The target was ribosome maturation factor RimM from Flavobacteriales.

Target sequence: MDISTDKKDFFLFAFIHPKSNFKGDIKIKVINNYNIDFKSVTTIFIEEDNILIPYKLKNIKRFNKNNLTLIIDDINTELKAHQLFSKKCFLPKRLLPERKGIDFYDFQVKGFVVIDKNKKKIGTIVEIIEKPFQSLMVVNTNLKEILIPIHQDIVLNVSHTKKEIQVELPNNFFNLF

Starting minibinder sequence: DSRTDALEYILNILKKYEDDREEAIEALEPFYEELYEKGDSDHTIVFIFISIIIFWIEEGTDAEKLISKLKAFIEEQ

Modelled complex:
């Protein structure tokens, strides 16, 4: 069991609302869903003073897509819950299903080099903007930030070993920016 | 050509809904979905434009600025 407190092995999952019921149930707003099966989650990690502290869950209740109620062992009063208000919740990256090809997680490709079809450097990935239909790569070039859609006709290759993404962009693409 | 016609269509939507960000997106999304499903390489640049333009509208970029960018691009074709 990898329960390390090293943040690089975890991803930011949710933010704790500054409100609970009298039983100490914790409401959280999900930031990164990643399509996780919550039935398999028995421990959540809450950041306290830059350290990830494990809390064992009794139950998770889904209120809607972005809001969950956590019932946490030993957090059974409003006073105890108050100590967790507004803190960040993390989960281990090992819980995430595998993604392949152009279906990647944002944290997997941040810092990757983007190259054109002739292997010339375009820039470096700073961020992935997730959209329901079409996600975008934010790429920092030498001059400016550009947006490259993650689409099968644009992304030619993803190499995790070389930390590179190869793209084919239409003529005059950079004039947009 | 059909590529320029598509870009002009996008431009007209931006002008029509200059003051209504949500209506602009709602008008653009069906066209965006149509282009996505076609997968036509001749329209790849139009598809790229729409995806980026929708993002810029969501981020609050002024409609005047988007119209100016698109006009300049159409003129360079």
């Amino acid at each position: 069991m990898d329960i390390s407190t090293d943040k690089k092995d975890f991803f930011l999952f949710a933010f704790i609302h500054p409100k609970s019921n009298f039983k100490g149930d914790i409401k959280i707003k999900v930031i990164n869903n990643y399509n996780i099966d919550f039935k398999s989650v028995t421990t959540i990690f809450i950041e306290e003073d830059n350290i990830l502290i494990p809390y064992k869950l009794k139950n998770i209740k889904r209120f809607n897509k972005n809001n969950l109620t956590l019932i946490i062992d030993d957090i059974n009063t409003e006073l105890k819950a108050h100590q967790l208000f507004s803190k960040k919740c993390f989960l281990p990256k090992r819980l995430l299903p595998e993604r392949k090809g152009i279906d990647f997680y944002d944290f997997q490709v941040k810092g990757f080099v983007v190259i054109d079809k002739n292997k010339k450097k375009i820039g470096t990935i700073v961020e992935i903007i997730e959209k329901p239909f079409q996600s975008l790569m934010v790429v920092n070039t030498n001059l400016k930030e550009i947006l490259i859609p993650i689409h099968q006709d644009i992304v030619l290759n993803v190499s995790h070993t070389k930390k590179e993404i190869q793209v084919e962009l239409p003529n005059n693409f950079f004039n947009l920016f | 050509d059909s590529r320029t016609d598509a870009l002009e269509y996008i431009l007209n939507i931006l002008k029509k809904y200059e003051d209504d960000r949500e209506e602009a997106i709602e008008a653009l999304e069906p066209f965006y979905e149509e282009l996505y499903e076609k997968g036509d390489s001749d329209h790849t640049i139009v598809f790229i434009f729409i995806s980026i333009i929708i993002f810029w509208i969501e981020e609050g970029t002024d409609a005047e600025k988007l119209i100016s960018k698109l006009k300049a691009f159409i003129e360079e074709q």

All structures and binding effects described here were computed, and none was measured.

The first trial made the mutation I45W in the binder's third helix, where Ile45 lay against the target's Pro170. The variant brought no predicted gain and no loss relative to the starting design, which remained the parent. Tryptophan met the same proline and nothing more, so its extra surface apparently went unused.

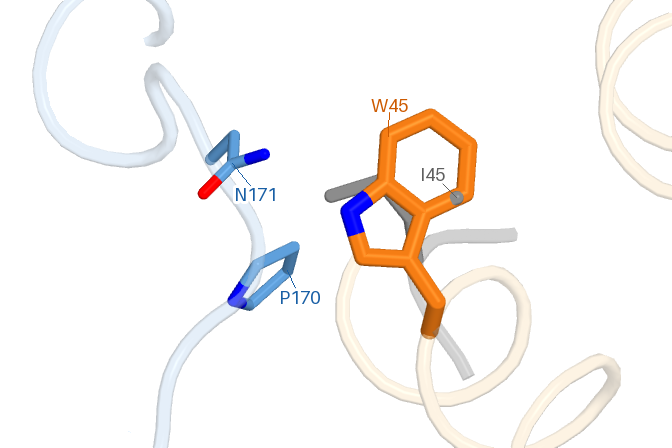
I45W beside the target's Pro170 and Asn171, with the old side chain in gray, the new one in orange and target residues in blue. Throughout, dashed lines are the polar contacts of just the one model drawn; the text goes by what most predictions agree on, which may be fewer bonds.

Y36L replaced a second-helix tyrosine that rested on the target's Phe133. It seemed to leave predicted affinity intact, and the parent was retained. Leucine touched the target's His151 instead, while the binder's Glu29 reached Phe133 and its Tyr32 hydrogen-bonded to the target's Gln134. These new contacts may have offset the missing ring.

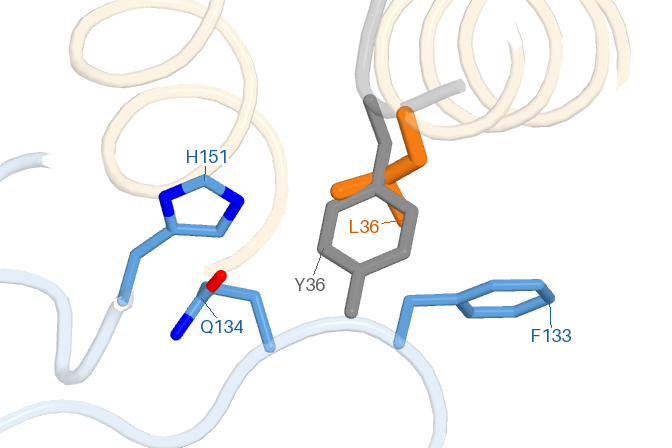
Y36L with the target's Phe133, Gln134 and His151.

F47E put a charge in the third helix, where Phe47 had contacted the target's Gln134 and His151. Engineered into the parent, the mutation preserved modelled binding and was not adopted. Glutamate hydrogen-bonded to His151, and the binder's Tyr32 to Gln134, although its Tyr36 left the target's Phe133. Polar contacts could apparently substitute for aromatic packing here.

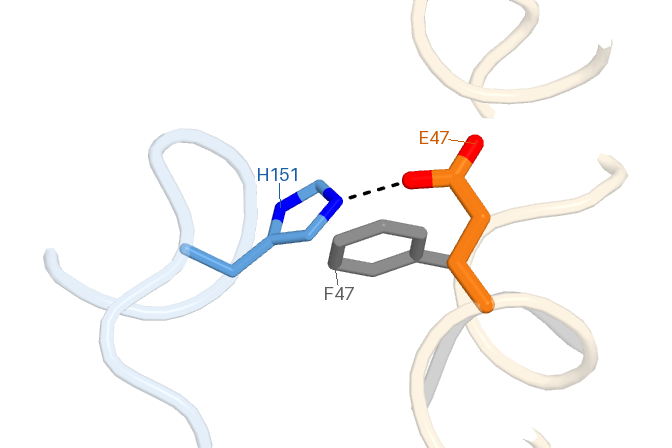
F47E near the target's His151, with the old binder laid onto the new pose.

The next trial was E23R+W56L. Glu23, in the second helix, had no lasting contact with the target, whereas Trp56, in the third, touched its Leu147, Leu176 and Phe177. The variant was expected to bind more tightly than the parent, and took its place. Arg23 also stayed clear of the target, and Leu56 kept only Leu147. The binder's Phe55 gained contact with the target's Lys131, while its Lys69 lost a hydrogen bond to the backbone of Leu176. The contacts did not explain the gain. A smaller side chain may have seated the helix better, but the charge reversal could also have contributed.

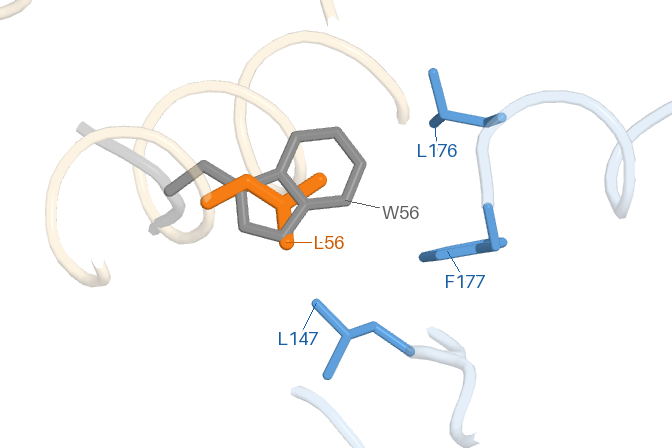
W56L with the target's Leu147, Leu176 and Phe177.

In E33Q+F55H+D62E, the binder's Glu33 had touched the target's Phe133, and its Phe55 had lain against Ile129, Lys131, Leu136 and Leu147. Asp62, in a binder loop, had no steady partner. Introducing the three mutations gave tighter predicted binding, and all were carried forward. Gln33 stayed on Phe133 and Glu62 remained out of contact. His55 kept all four neighbors and added a hydrogen bond to Lys131. A flat ring with polar nitrogens plausibly suited this meeting of greasy and charged surface, though its effect was not isolated.

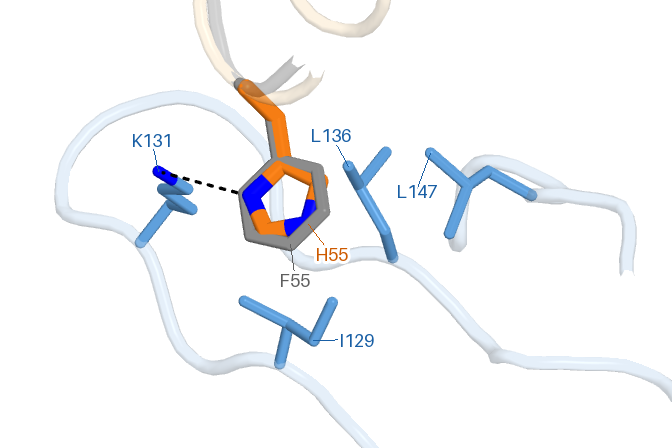
F55H among the target's Ile129, Lys131, Leu136 and Leu147.

F49V shortened a third-helix residue that had leaned on the target's Leu176. With it in place, the target was engaged better in the prediction, and the variant became the parent. Valine only grazed Leu176, but the binder's Phe73 picked up contacts with the target's Phe173 and Leu176, and its Glu76 formed a backbone hydrogen bond with Asn172. Removing bulk probably let the fourth helix settle against the target.

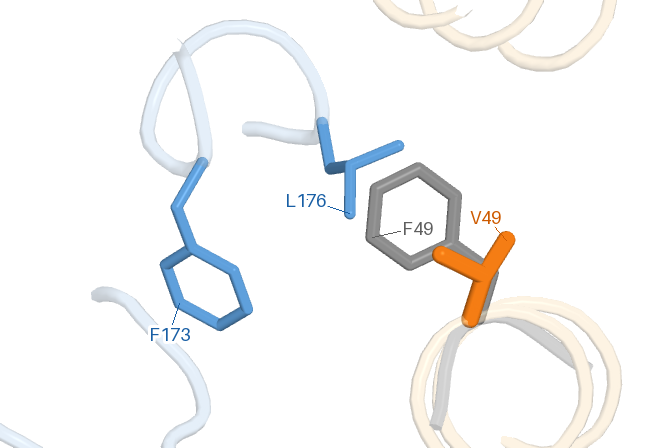
F49V near the target's Phe173 and Leu176.

Y36L was then tried in this parent, where Tyr36 still rested on the target's Phe133. The variant was predicted to bind worse and was dropped. Leucine kept that contact, but the binder's Phe47 lost its own with Phe133. Since the same mutation had been neutral earlier, the tyrosine's value seemed to depend on how its neighbors were arranged around the target's ring.

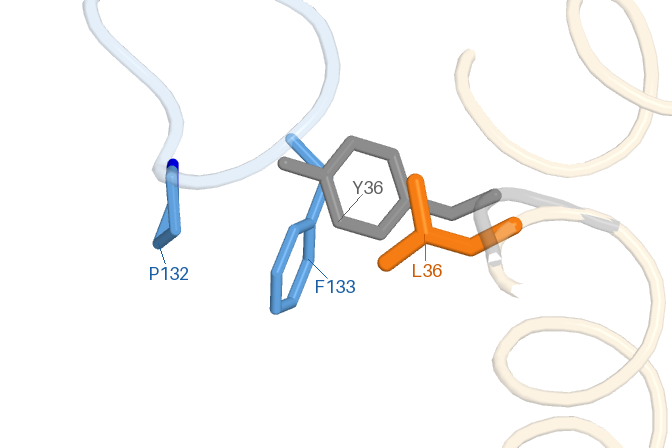
Y36L beside the target's Pro132 and Phe133.

F47I+I48V+E76L altered two third-helix residues and one in the fourth. Phe47 had contacted the target's Phe133, Gln134 and His151; Ile48 its Pro149, Ile154 and Pro170; and Glu76 its Asn172. The combination appeared to diminish predicted affinity, so the parent stood. Ile47 hardly reached Gln134 and His151, Val48 added Phe173, and Leu76 moved to Asn175 without the backbone hydrogen bond. The binder's Ile52 also lost Phe173, and its His55 lost Leu147. Looser packing along the third helix may have outweighed the contacts gained.

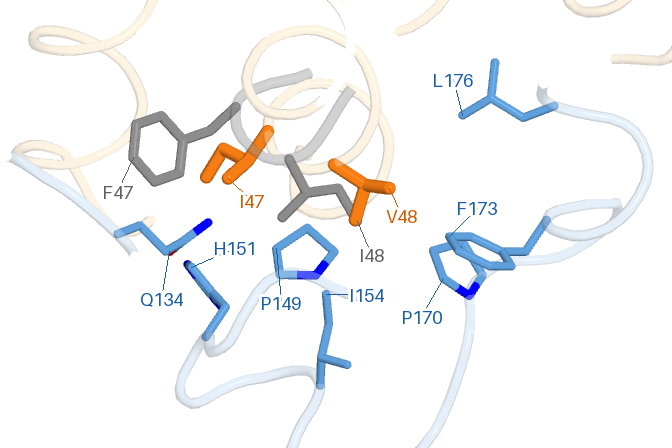
I48V and F47I with the target's Gln134, Pro149, His151, Ile154, Pro170, Phe173 and Leu176.

T44I+I48V+S51A lay wholly in the third helix. Thr44 had touched the target's His151 and hydrogen-bonded to Asp153, Ile48 had covered Pro149, Ile154 and Pro170, and Ser51 had met Gln134. Built into the parent, these mutations loosened modelled binding and were discarded. Ile44 added Ile154 but could not donate the hydrogen bond, Val48 lost Pro170, and Ala51 kept Gln134. The binder's Phe73 also left the target's Phe173. Placing a hydrocarbon against a carboxylate was one likely cost among several.

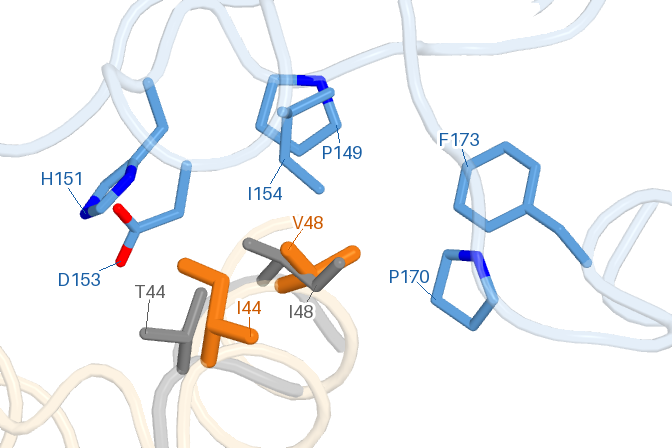
I48V and T44I with the target's Pro149, His151, Asp153, Ile154, Pro170 and Phe173.

I10V+T44I paired a change at Ile10, a first-helix residue without steady target contact, with replacement of the threonine bonded to the target's Asp153. The variant was expected to bind less tightly than the parent and was set aside. Val10 made no contact either. Ile44 touched the target's His151 and Asp153 with no hydrogen bond, and the binder's Ile48 slipped off Pro170. This again pointed to the threonine's hydroxyl, although an effect of Val10 on the fold could not be excluded.

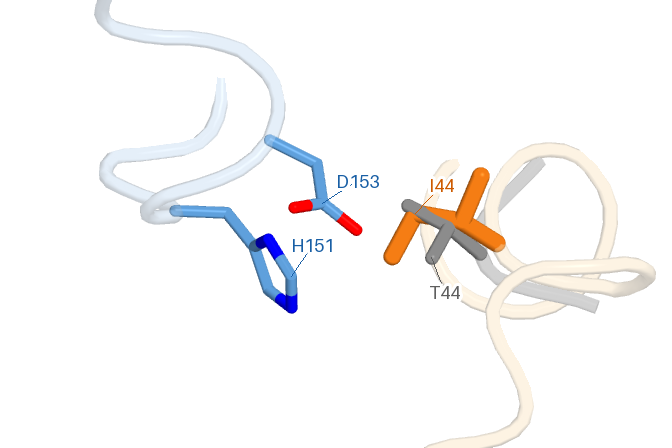
T44I beside the target's His151 and Asp153.

Y32L+F47I+E76L replaced the binder's Tyr32 and Phe47, both of which touched the target's Phe133, along with Glu76, the partner of its Asn172. The computed result was looser binding, and the parent was kept. Leu32 had no steady target contact, Ile47 retained only Gln134, and Leu76 touched Asn172 without the backbone hydrogen bond. The binder's Phe73 lost Phe173 as well. The shorter aliphatic side chains probably could not reach across to Phe133 as the rings had.

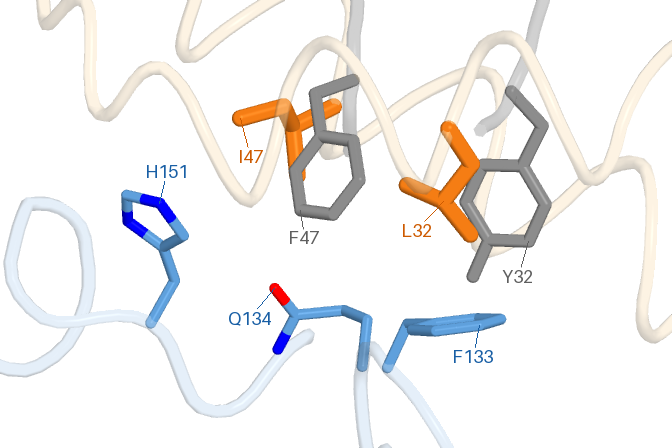
F47I and Y32L with the target's Phe133, Gln134 and His151.

In Y32W+I52M+L56I, the binder's Tyr32 had rested on the target's Phe133, its Ile52 had sat among Leu147, Pro149, Phe173 and Phe177, and its Leu56 had touched Leu147. With these mutations, predicted engagement was far worse than the parent's, and none was kept. The binder shifted on the target. Trp32 added a hydrogen bond to Gln134, but Met52 touched only Leu176, Ile56 lost steady contact, and the binder's Thr44 lost its bond to Asp153. Hydrophobicity alone seemed insufficient here, with side-chain shape likely setting the fit.

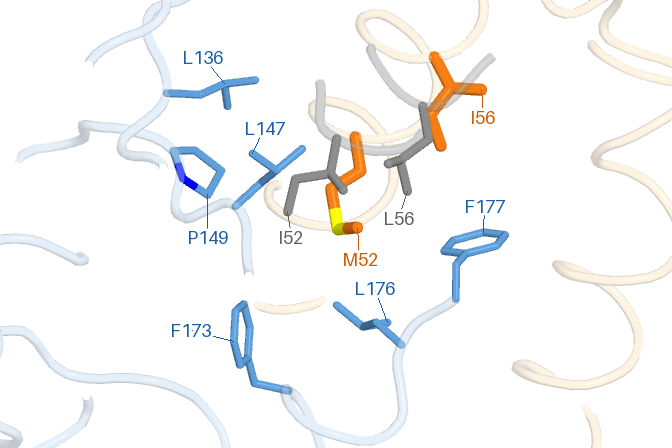
I52M and L56I with the target's Leu136, Leu147, Pro149, Phe173, Leu176 and Phe177.

T44R+F73M changed the threonine that met the target's His151 and Asp153, and the fourth-helix phenylalanine that lay against its Asn172, Phe173 and Leu176. The variant was predicted to bind far worse and was dropped. Arg44 formed a salt bridge with Asp153 but lost His151, while Met73 held only Leu176. The binder's Glu76 stopped packing against Asn172, and its Gln77 lost a hydrogen bond to the backbone of the target's Asn171. The new charge pair apparently could not offset these losses.

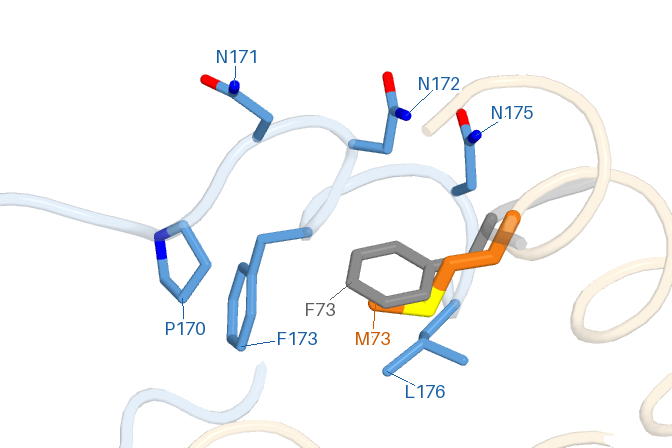
F73M with the target's Pro170, Asn171, Asn172, Phe173, Asn175 and Leu176.

Y9E+E76L replaced Tyr9, a first-helix residue with no steady target partner, and Glu76, which contacted the target's Asn172. The pair seemed to reduce predicted affinity sharply, leaving the parent in place. Glu9 remained off the interface, and Leu76 moved to Asn175, giving up the backbone hydrogen bond. Some hydrophobic contacts formed, but the binder's Phe47, Ser51 and His55 lost the target's Phe133, Gln134 and Leu147, respectively. Leucine may have suited the polar surface poorly, or Glu9 may have disturbed the helical bundle.

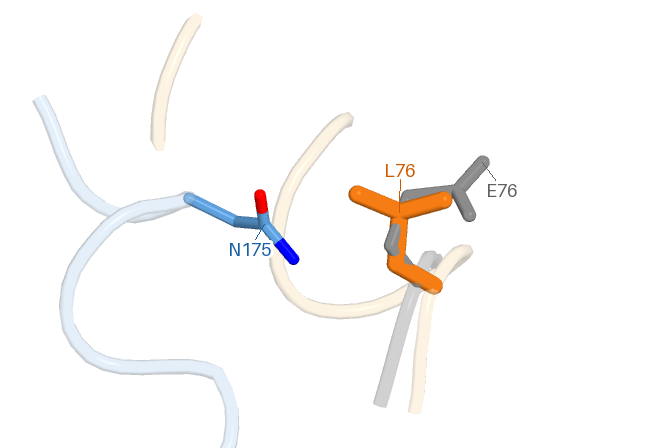
E76L near the target's Asn175, with the old binder laid onto the new pose.

Y36K+E76M replaced the tyrosine on the target's Phe133 and the glutamate on its Asn172. Engineered into the parent, the mutations greatly loosened modelled binding and were not retained. The binder moved, with Lys36 hydrogen-bonding to the backbone of Phe133 and making a backbone hydrogen bond with His151. Met76 went to Asn175, and the binder's Thr44 came away from the target's Asp153. The new polar contacts apparently did not compensate for those of the former pose.

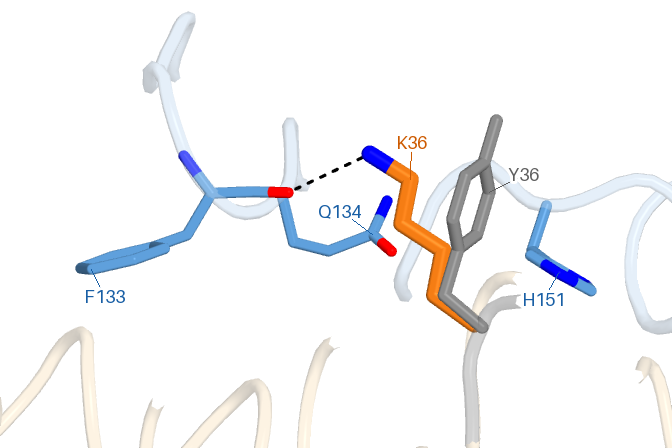
Y36K with the target's Phe133, Gln134 and His151, the old binder laid onto the new pose.

Y36K+T44I+F47I removed two binder rings that touched the target's Phe133, together with the hydroxyl bonded to its Asp153. The variant was expected to bind much less tightly than the parent and was discarded. Lys36 just brushed the target's His151, Ile47 kept only that histidine, and Ile44 lay against Asp153, Ile154 and Pro170 with no hydrogen bond. The binder's Ile52 lost Pro149 and Phe173, suggesting that the disturbance had spread to the hydrophobic center.

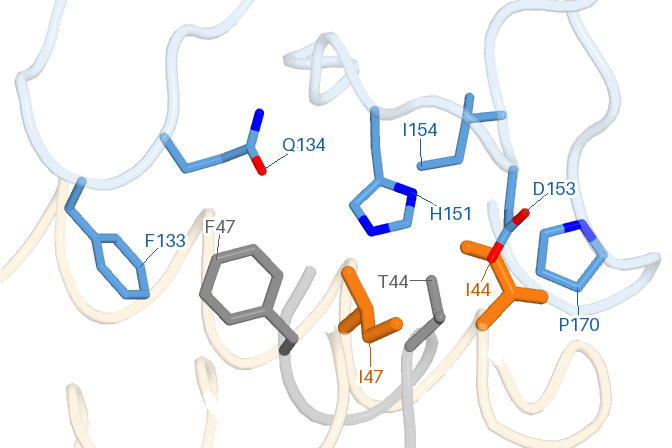
T44I and F47I with the target's Phe133, Gln134, His151, Asp153, Ile154 and Pro170.

F73L changed only the binder's Phe73, which contacted the target's Asn172, Phe173 and Leu176. Introducing it gave far looser predicted binding, and the parent stayed. Leucine kept Asn172 and Leu176 but missed Phe173, as methionine had. The ring's reach to the target's phenylalanine therefore appeared important, and it may also have braced the fourth helix.

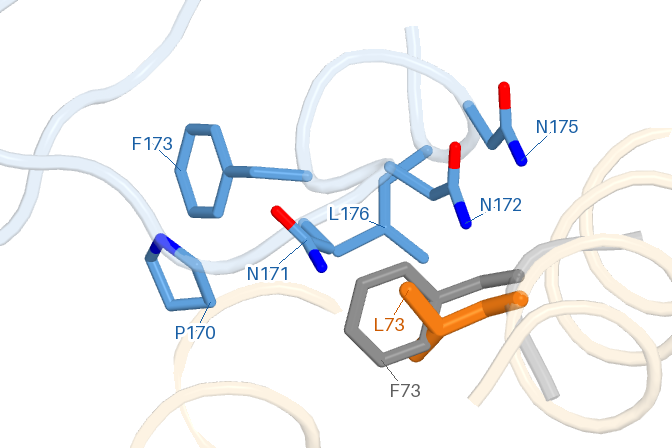
F73L with the target's Pro170, Asn171, Asn172, Phe173, Asn175 and Leu176.

The best design overall was the parent established in the sixth trial, carrying E23R+E33Q+F49V+F55H+W56L+D62E. It had a confidently modelled interface and was predicted to bind far better than the starting design.

Final sequence: DSRTDALEYILNILKKYEDDRERAIEALEPFYQELYEKGDSDHTIVFIVISIIIHLIEEGTEAEKLISKLKAFIEEQ

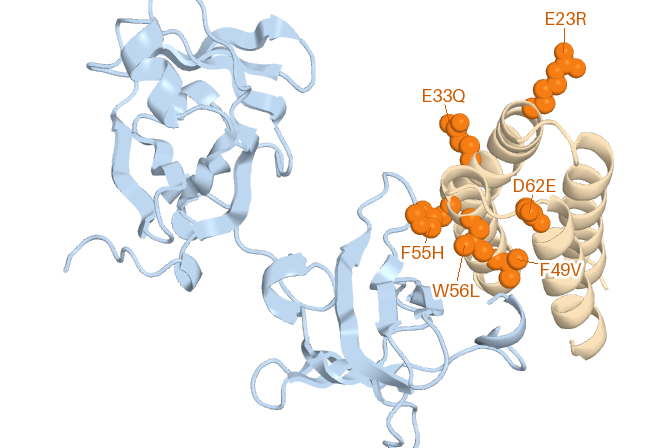
The final complex, with the target in pale blue, the binder in pale orange and side chains differing from the start as orange spheres.

The predictions favored a third helix fitted closely to the target's hydrophobic surface, with isoleucines at binder positions 48 and 52 covering Leu147, Pro149, Ile154, Pro170 and Phe173. The clearest single-mutation evidence supported a small valine at 49 and phenylalanine at 73, the latter reaching the target's Phe173. Leucine at 56 and histidine at 55 belonged to favored combinations, with the histidine and the binder's Glu58 both engaging the target's Lys131.

Around this center, the favored design kept rings at 32, 36 and 47 against the target's Phe133, threonine at 44 for Asp153, and glutamate at 76 beside Asn172. Most of these preferences rested on combined mutations, and positions 36 and 47 had tolerated change in the starting design. Extra bulk at 45 brought no predicted benefit. The predictions argued against hydrophobic replacements at 44 and 76, against reshaping 52 and 56 together, and most directly against giving up the ring at 73.